# A nanobody on the strands of a stable fly salivary peptide

The surface covered by this nanobody was made largely of β-strands. It belonged to the salivary secreted peptide of *Stomoxys calcitrans*, and it offered a patch of leucines and threonines, a few charged side chains, and backbone groups available for hydrogen bonding. All structures and outcomes described here came from computation, not from measurement.

Target sequence: MRSLLFFAMMATLATVALSRSGFWGHRESGDTLIYSKDIQVSAKTDKIVTKKVSYDPWFSRPRITAVVVTDNFKDSYGAEPTLLRGGVGQKYVNILLTGQMSKGIDSTVKIYGKK

Starting nanobody: EVQLVESGGGLVQAGDSLRLSCTASGRSLRNYLVAWFRQAPGKEREFVSVILPLGGITDYADSVRGRFSISADSAKNTVYLQMNSLKPEDTAVYYCAVGRPSSLMNAAIPEHWDHWGQGTQVTVSS

In silico complex, binder last:
Amino acid sequence: MRSLLFFAMMATLATVALSRSGFWGHRESGDTLIYSKDIQVSAKTDKIVTKKVSYDPWFSRPRITAVVVTDNFKDSYGAEPTLLRGGVGQKYVNILLTGQMSKGIDSTVKIYGKK
Amino acid sequence: EVQLVESGGGLVQAGDSLRLSCTASGRSLRNYLVAWFRQAPGKEREFVSVILPLGGITDYADSVRGRFSISADSAKNTVYLQMNSLKPEDTAVYYCAVGRPSSLMNAAIPEHWDHWGQGTQVTVSS
Repeated sequence: MRSLLFFAMMATLATVALSRSGFWGHRESGDTLIYSKDIQVSAKTDKIVTKKVSYDPWFSRPRITAVVVTDNFKDSYGAEPTLLRGGVGQKYVNILLTGQMSKGIDSTVKIYGKK
Repeated sequence: EVQLVESGGGLVQAGDSLRLSCTASGRSLRNYLVAWFRQAPGKEREFVSVILPLGGITDYADSVRGRFSISADSAKNTVYLQMNSLKPEDTAVYYCAVGRPSSLMNAAIPEHWDHWGQGTQVTVSS
């Protein structure tokens, strides 16, 4: 019990680091994975790196039910996701990934949709 | 403290162009998201455009895409909104806002922005 509580406090710090992940919306019955992309941008010393991720398909534009950005760093230095435009309830989404000073980006963007 | 001053508003005819400026003092805008919002009478503030001057990342509301262009001049600590092919529907008070990416889950939501300018009026007559 005490070691679980201590791990919960340490996991809270790791959860804060993993909470650089972002989640918008909710999965719905009958939705499917309509987009999945791994985003990797190398670190640059004394710089912040960024990446805009756009989902705006020309064909088959299901309504977005959920957007999930998973921070794949195993520490507190992951990129911050910001939803710029569109998203849940829309047929497109633009996401900005903003790295931390002198750190890169290693994130996975998944989008779920329903026709 | 950061202070934002908008300028460049005015009364113009449909089809005209205007350029709005948002100048910051107290802090550099380089690492901040900077957005333009607008508010017509009786309506809620709506997103117009956003820039992250670091890296030149931009986005636009669908109603202005192709007509408006957002840019930054880091030396002047200023963000511009070039508004072309203006329509009466563009009539509003235009506000600039600044926020950190870490504070902004959704850039289109006015309540997610930290600091706002006082606004500049744009009026487009037919």

Residues are numbered sequentially along each chain, not by an antibody convention. Each design was made from the current lead, the best design up to that point, and compared with it.

## The CDR3 and CDR2 contacts

Changing Asn106 to Tyr and Glu111 to Arg, both in the binder's CDR3 loop, put the first design far behind in the prediction. Asn106 had rested against target Leu83, while Glu111 had no consistent partner. The variant could not be placed reliably on the target, so the effect of the bulky ring could not be separated from that of the reversed charge.

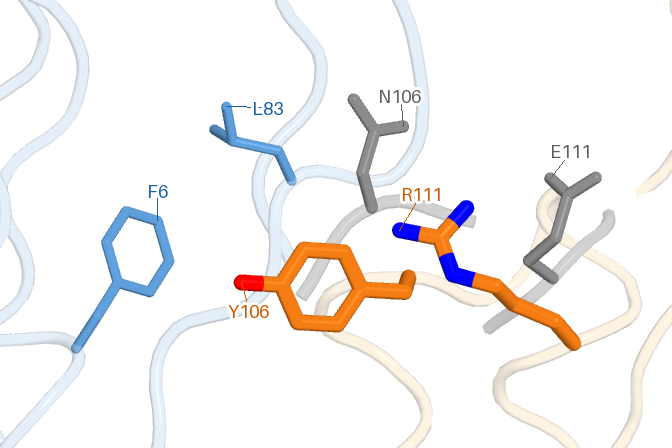
Asn106 to Tyr and Glu111 to Arg with target Phe6 and Leu83, showing old side chains in gray, new ones in orange and target residues in blue. Dashes in these pictures mark polar contacts in a single prediction; the discussion ignores those that don't recur across predictions.

In CDR2, Leu52 to Tyr with Asp59 to Gln was strongly disfavored by the calculation. Tyrosine lay against target Thr50, Leu96 and Thr98, which leucine had only grazed. Glutamine preserved the hydrogen bond to target Asn94 but, being neutral, gave up the salt bridge to target Lys52. The lost charge may have outweighed the added packing, although neither change was isolated.

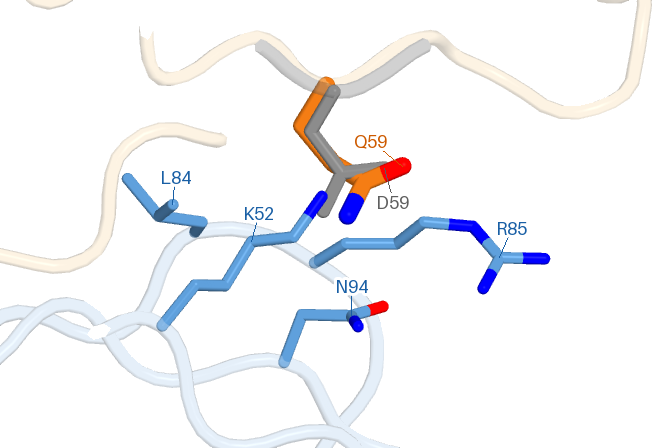
Asp59 to Gln among target Lys52, Leu84, Arg85 and Asn94.

Leu54 to Pro, also in CDR2, improved predicted binding. Leucine had leaned on target Ile48; proline made no lasting contact, and binder Asn31 met Ile48 instead. Proline restricts backbone motion and may have favored a suitable loop shape, but the contacts alone did not explain the gain. This design became the current lead.

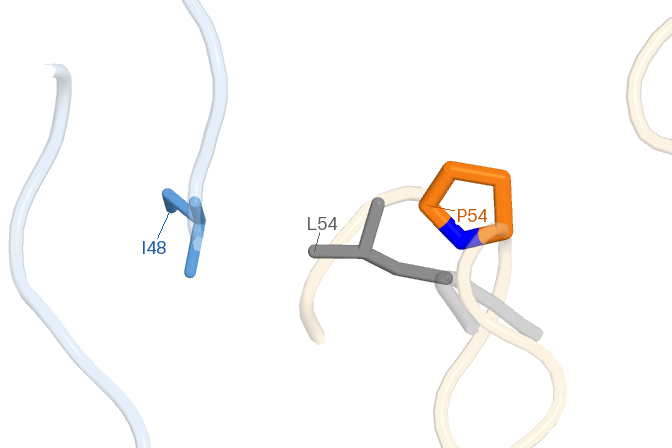
Leu54 to Pro beside target Ile48.

## Around target Pro81 and Leu96

Ser103 to Met in CDR3 was predicted to destabilize the complex severely. Serine had hydrogen-bonded to target Glu80 through its side chain and backbone, and had paired its backbone with that of target Pro81. No dependable binding arrangement emerged for the variant. A long side chain without a hydroxyl probably fitted poorly where the chains ran so close.

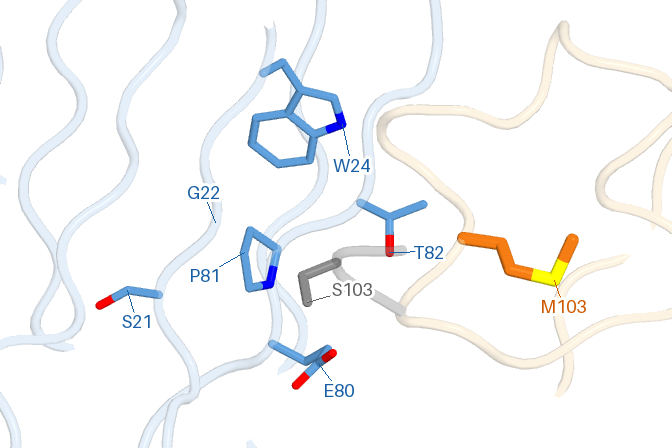
Ser103 to Met, superimposed on the earlier design's pose, with target Trp24, Glu80, Pro81 and Thr82.

The design carrying Leu33 to Val in CDR1 came out far behind in the prediction. Leucine had reached target Leu96, and with valine the nanobody's position became uncertain. Valine is also hydrophobic, but it is shorter and branches nearer the backbone, which suggested that reach or shape mattered here.

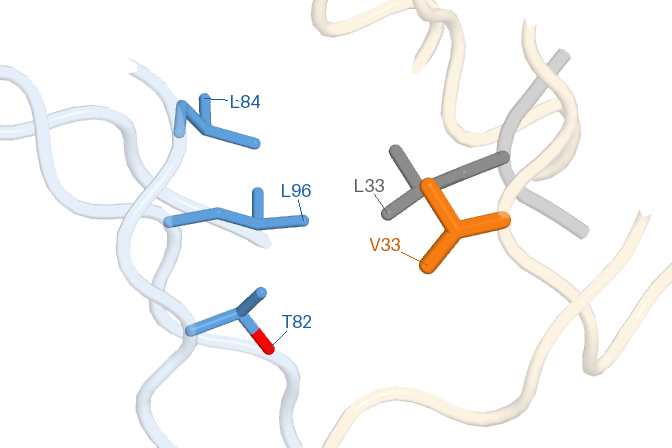
Leu33 to Val near target Thr82, Leu84 and Leu96.

## Target Arg85 and its strand

Asp59 to Thr in CDR2 reduced predicted binding. In the current lead, aspartate lay against target Arg85 and hydrogen-bonded to target Asn94; threonine kept only the contact with Arg85. Removing a carboxylate, a charged hydrogen-bond acceptor, from this basic neighborhood was a plausible cause.

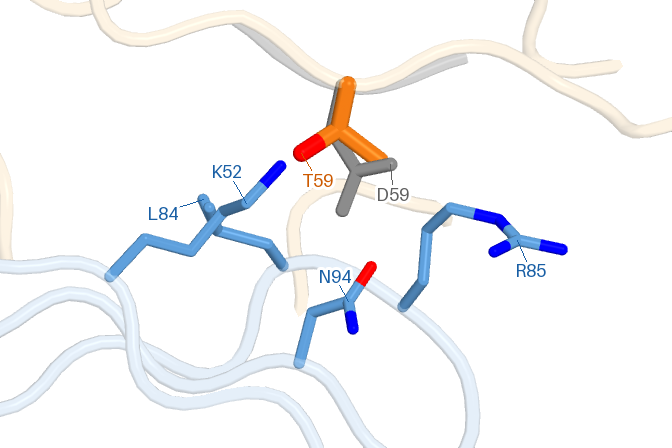
Asp59 to Thr with target Lys52, Leu84, Arg85 and Asn94.

When Asp59 to Thr was combined with Ala107 to Ser in CDR3, the calculation disfavored the design heavily. Alanine had paired its backbone with target Leu83 and nestled against target Leu84. The variant had no trustworthy placement. Since the setback exceeded that of threonine alone, the serine probably added a penalty, perhaps by bringing a hydroxyl onto a nonpolar surface.

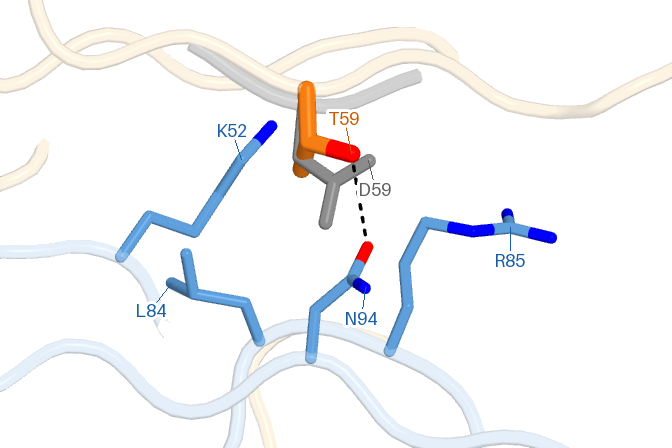
The Asp59 to Thr change of this pair, with target Lys52, Leu84, Arg85 and Asn94.

Predicted binding fell sharply with Asp59 to Val and Ser103 to Gly. These changes removed the side-chain groups that had bonded to target Asn94 and Glu80, respectively. Either loss could have contributed, and the modelled complex was too uncertain to reveal new contacts.

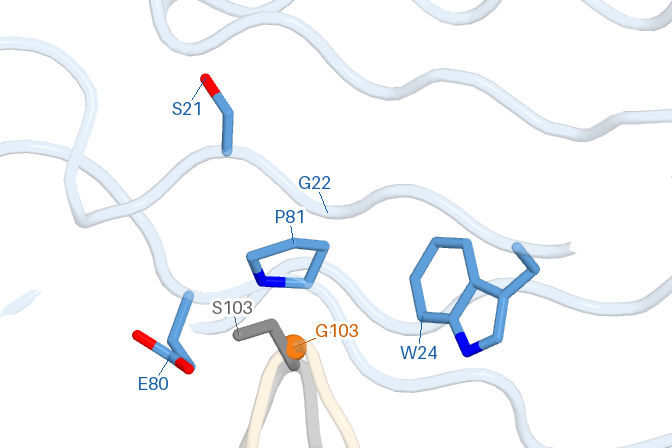
Ser103 to Gly near target Ser21, Gly22, Trp24, Glu80 and Pro81.

Leu104 to Gly with Asn106 to Thr, both in CDR3, came out ahead in the prediction. Leu104 had lacked a stable partner, whereas glycine formed a backbone hydrogen bond with target Pro81, taking over a pairing from binder Ser103. Thr106 stayed against target Leu83 and added a hydrogen bond to target Trp24. Elsewhere, binder Ser103 bonded to the backbone of target Arg20, and binder Asp62 to target Tyr92. A flexible glycine and a compact threonine may have helped the loop settle along the strand, though their contributions were not separable. Both joined Pro54 in the current lead.

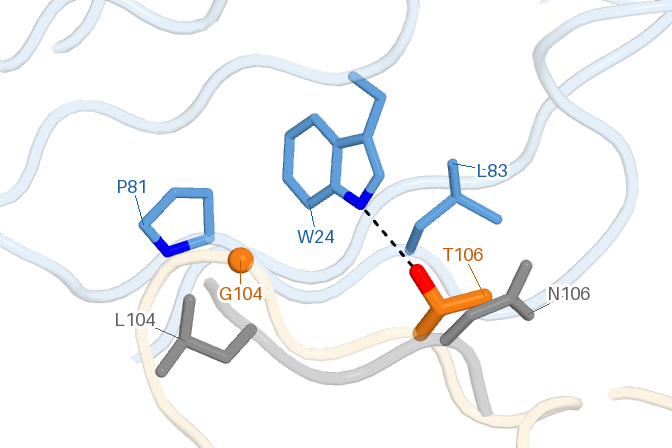
Leu104 to Gly and Asn106 to Thr with target Trp24, Pro81 and Leu83.

Asp59 to Gly together with Ser103 to Asn was predicted to destabilize the complex greatly. In the current lead, Asp59 formed salt bridges with target Lys52 and Arg85, while Ser103 bonded to target Arg20 and Glu80. The variant found no convincing orientation. Glycine could not supply the charge, and asparagine may have been too large for the serine's place.

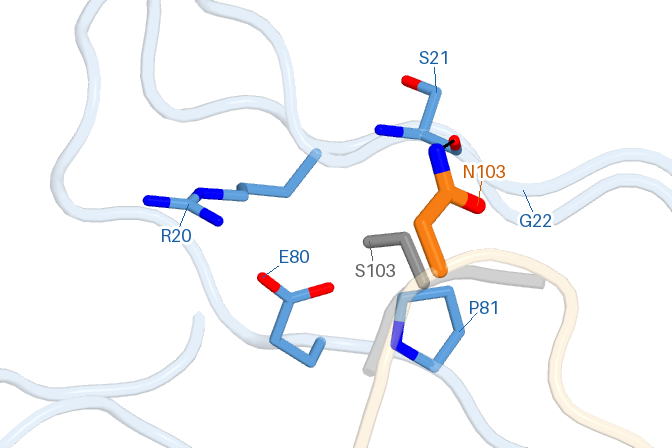
Ser103 to Asn among target Arg20, Ser21, Gly22, Glu80 and Pro81.

## The face of the strands and its margins

Leu52 to Tyr in CDR2, paired with His112 to Phe in CDR3, was favored by the calculation. Leucine had touched target Leu96, whereas tyrosine spread across target Thr50, Leu96 and Thr98. Phenylalanine met target Thr82, where histidine had made no regular contact. Binder Pro54 also replaced Asn31 against target Ile48.

Broad aromatic rings can cover the methyl groups of threonine and leucine, which may explain the gain, though neither ring was tested alone. The result also pointed toward Gln59 as the likelier liability in the earlier Tyr52 design. Both changes were carried into the current lead.

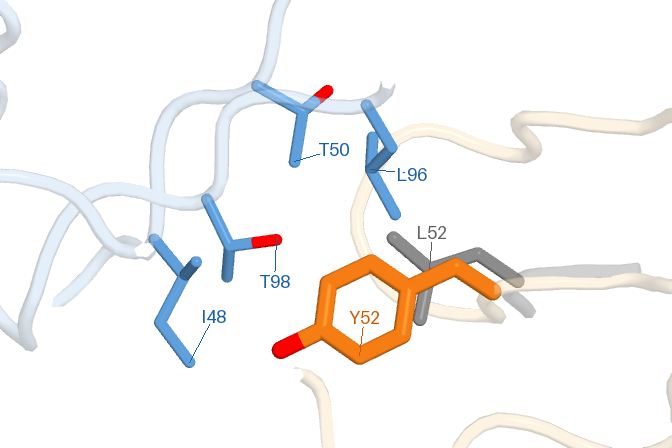
Leu52 to Tyr with target Ile48, Thr50, Leu96 and Thr98.

Asn31 to Arg in CDR1 and Thr58 to Arg in CDR2 left predicted binding essentially unchanged. Arg31 only brushed target Ile48, as asparagine had, along with target Met101. Position 58 still bonded to target Lys52 through its backbone, which probably explained its tolerance of a new side chain. Neither arginine was retained.

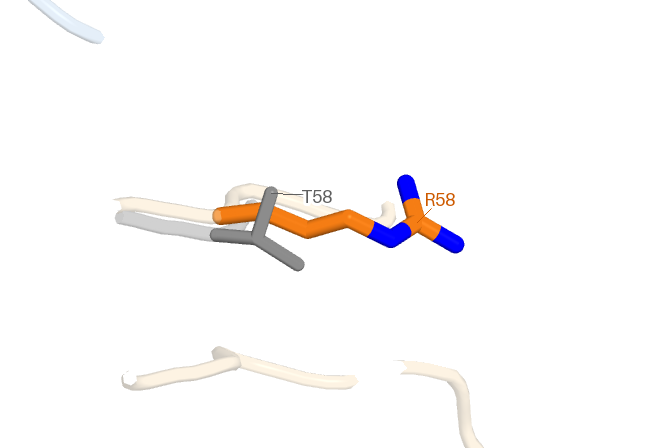
Thr58 to Arg, with no target residue near enough to be drawn.

Asp59 to Thr, made alone in this lead, fell far behind in the prediction. Threonine kept the hydrogen bond to target Asn94 this time and lay against target Leu84 and Arg85, but the salt bridges to target Lys52 and Arg85 disappeared. Binder Phe47 and Pro54 also lost their packing contacts. Because the hydrogen bond survived, negative charge appeared to be the main thing that aspartate provided.

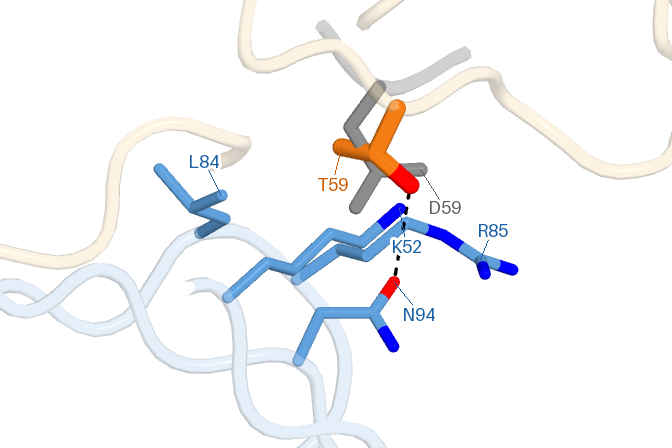
Asp59 to Thr beside target Lys52, Leu84, Arg85 and Asn94.

With Asp59 to Asn and, in CDR3, Ser102 to Asn, predicted binding was greatly reduced. Ser102 had bonded through its backbone to target Thr82; the variant's contacts could not be assigned with confidence. Asparagine has nearly the shape of aspartate without the charge, so the result was consistent with a need for salt bridges, although position 102 may have shared the blame.

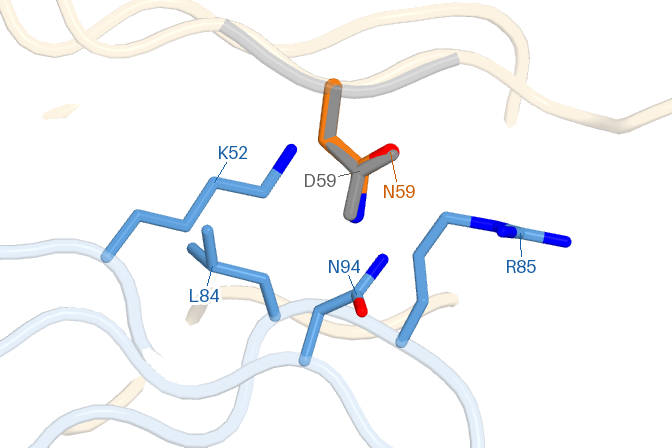
Asp59 to Asn, superimposed on the earlier design's pose, with target Lys52, Leu84, Arg85 and Asn94.

Changing Tyr52 to Arg and Ser103 to Arg gave a design that the calculation strongly disfavored. Arg52 still touched target Leu96 but no longer covered target Thr50 and Thr98. Arg103 kept the backbone bonds to target Glu80 and Pro81 and reached target Ser19 and Arg20, while losing contact with target Trp24. Binder Pro54, Thr106 and Phe112 lost interactions too, suggesting that the long, charged side chains disturbed the fit beyond their own positions.

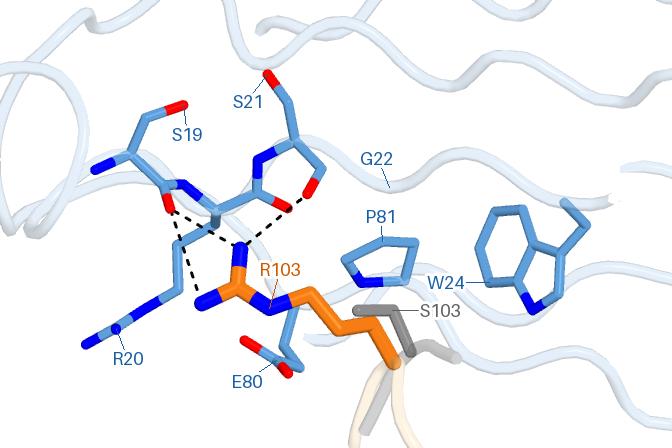
Ser103 to Arg with target Ser19, Arg20, Trp24, Glu80 and Pro81.

## The interface as a whole

The best design combined Leu52 to Tyr, Leu54 to Pro, Leu104 to Gly, Asn106 to Thr and His112 to Phe. It came out far ahead of the starting nanobody in the prediction, with a confidently modelled interface.

Final nanobody: EVQLVESGGGLVQAGDSLRLSCTASGRSLRNYLVAWFRQAPGKEREFVSVIYPPGGITDYADSVRGRFSISADSAKNTVYLQMNSLKPEDTAVYYCAVGRPSSGMTAAIPEFWDHWGQGTQVTVSS

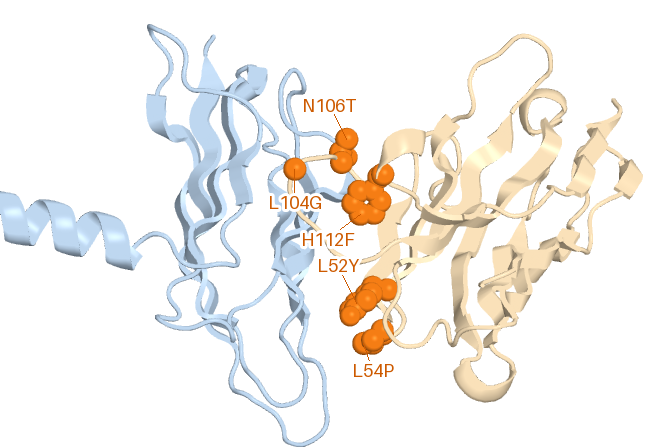
The final complex, with the target in pale blue, the binder in pale orange and side chains that differ from the start as orange spheres.

The predictions most consistently favored aspartate at binder position 59, facing target Lys52, Arg85 and Asn94, in an interface where binder Asp62 also paired with Arg85. Over the target's leucines and threonines, they favored keeping binder Leu33 and adding the aromatic pair Tyr52 and Phe112, with proline at position 54. Along the target strand from Glu80 to Leu84, they favored a CDR3 that made backbone hydrogen bonds and carried small residues: Ser103, Ala107, and the jointly introduced Gly104 and Thr106.

The changes to avoid, by the same predictions, were neutralizing position 59, shortening Leu33, enlarging Ser103 and probably making Ala107 polar. The preferred binder brought negative charge to the basic patch, broad side chains to the face of the strands, and compact residues to the places where the backbones met.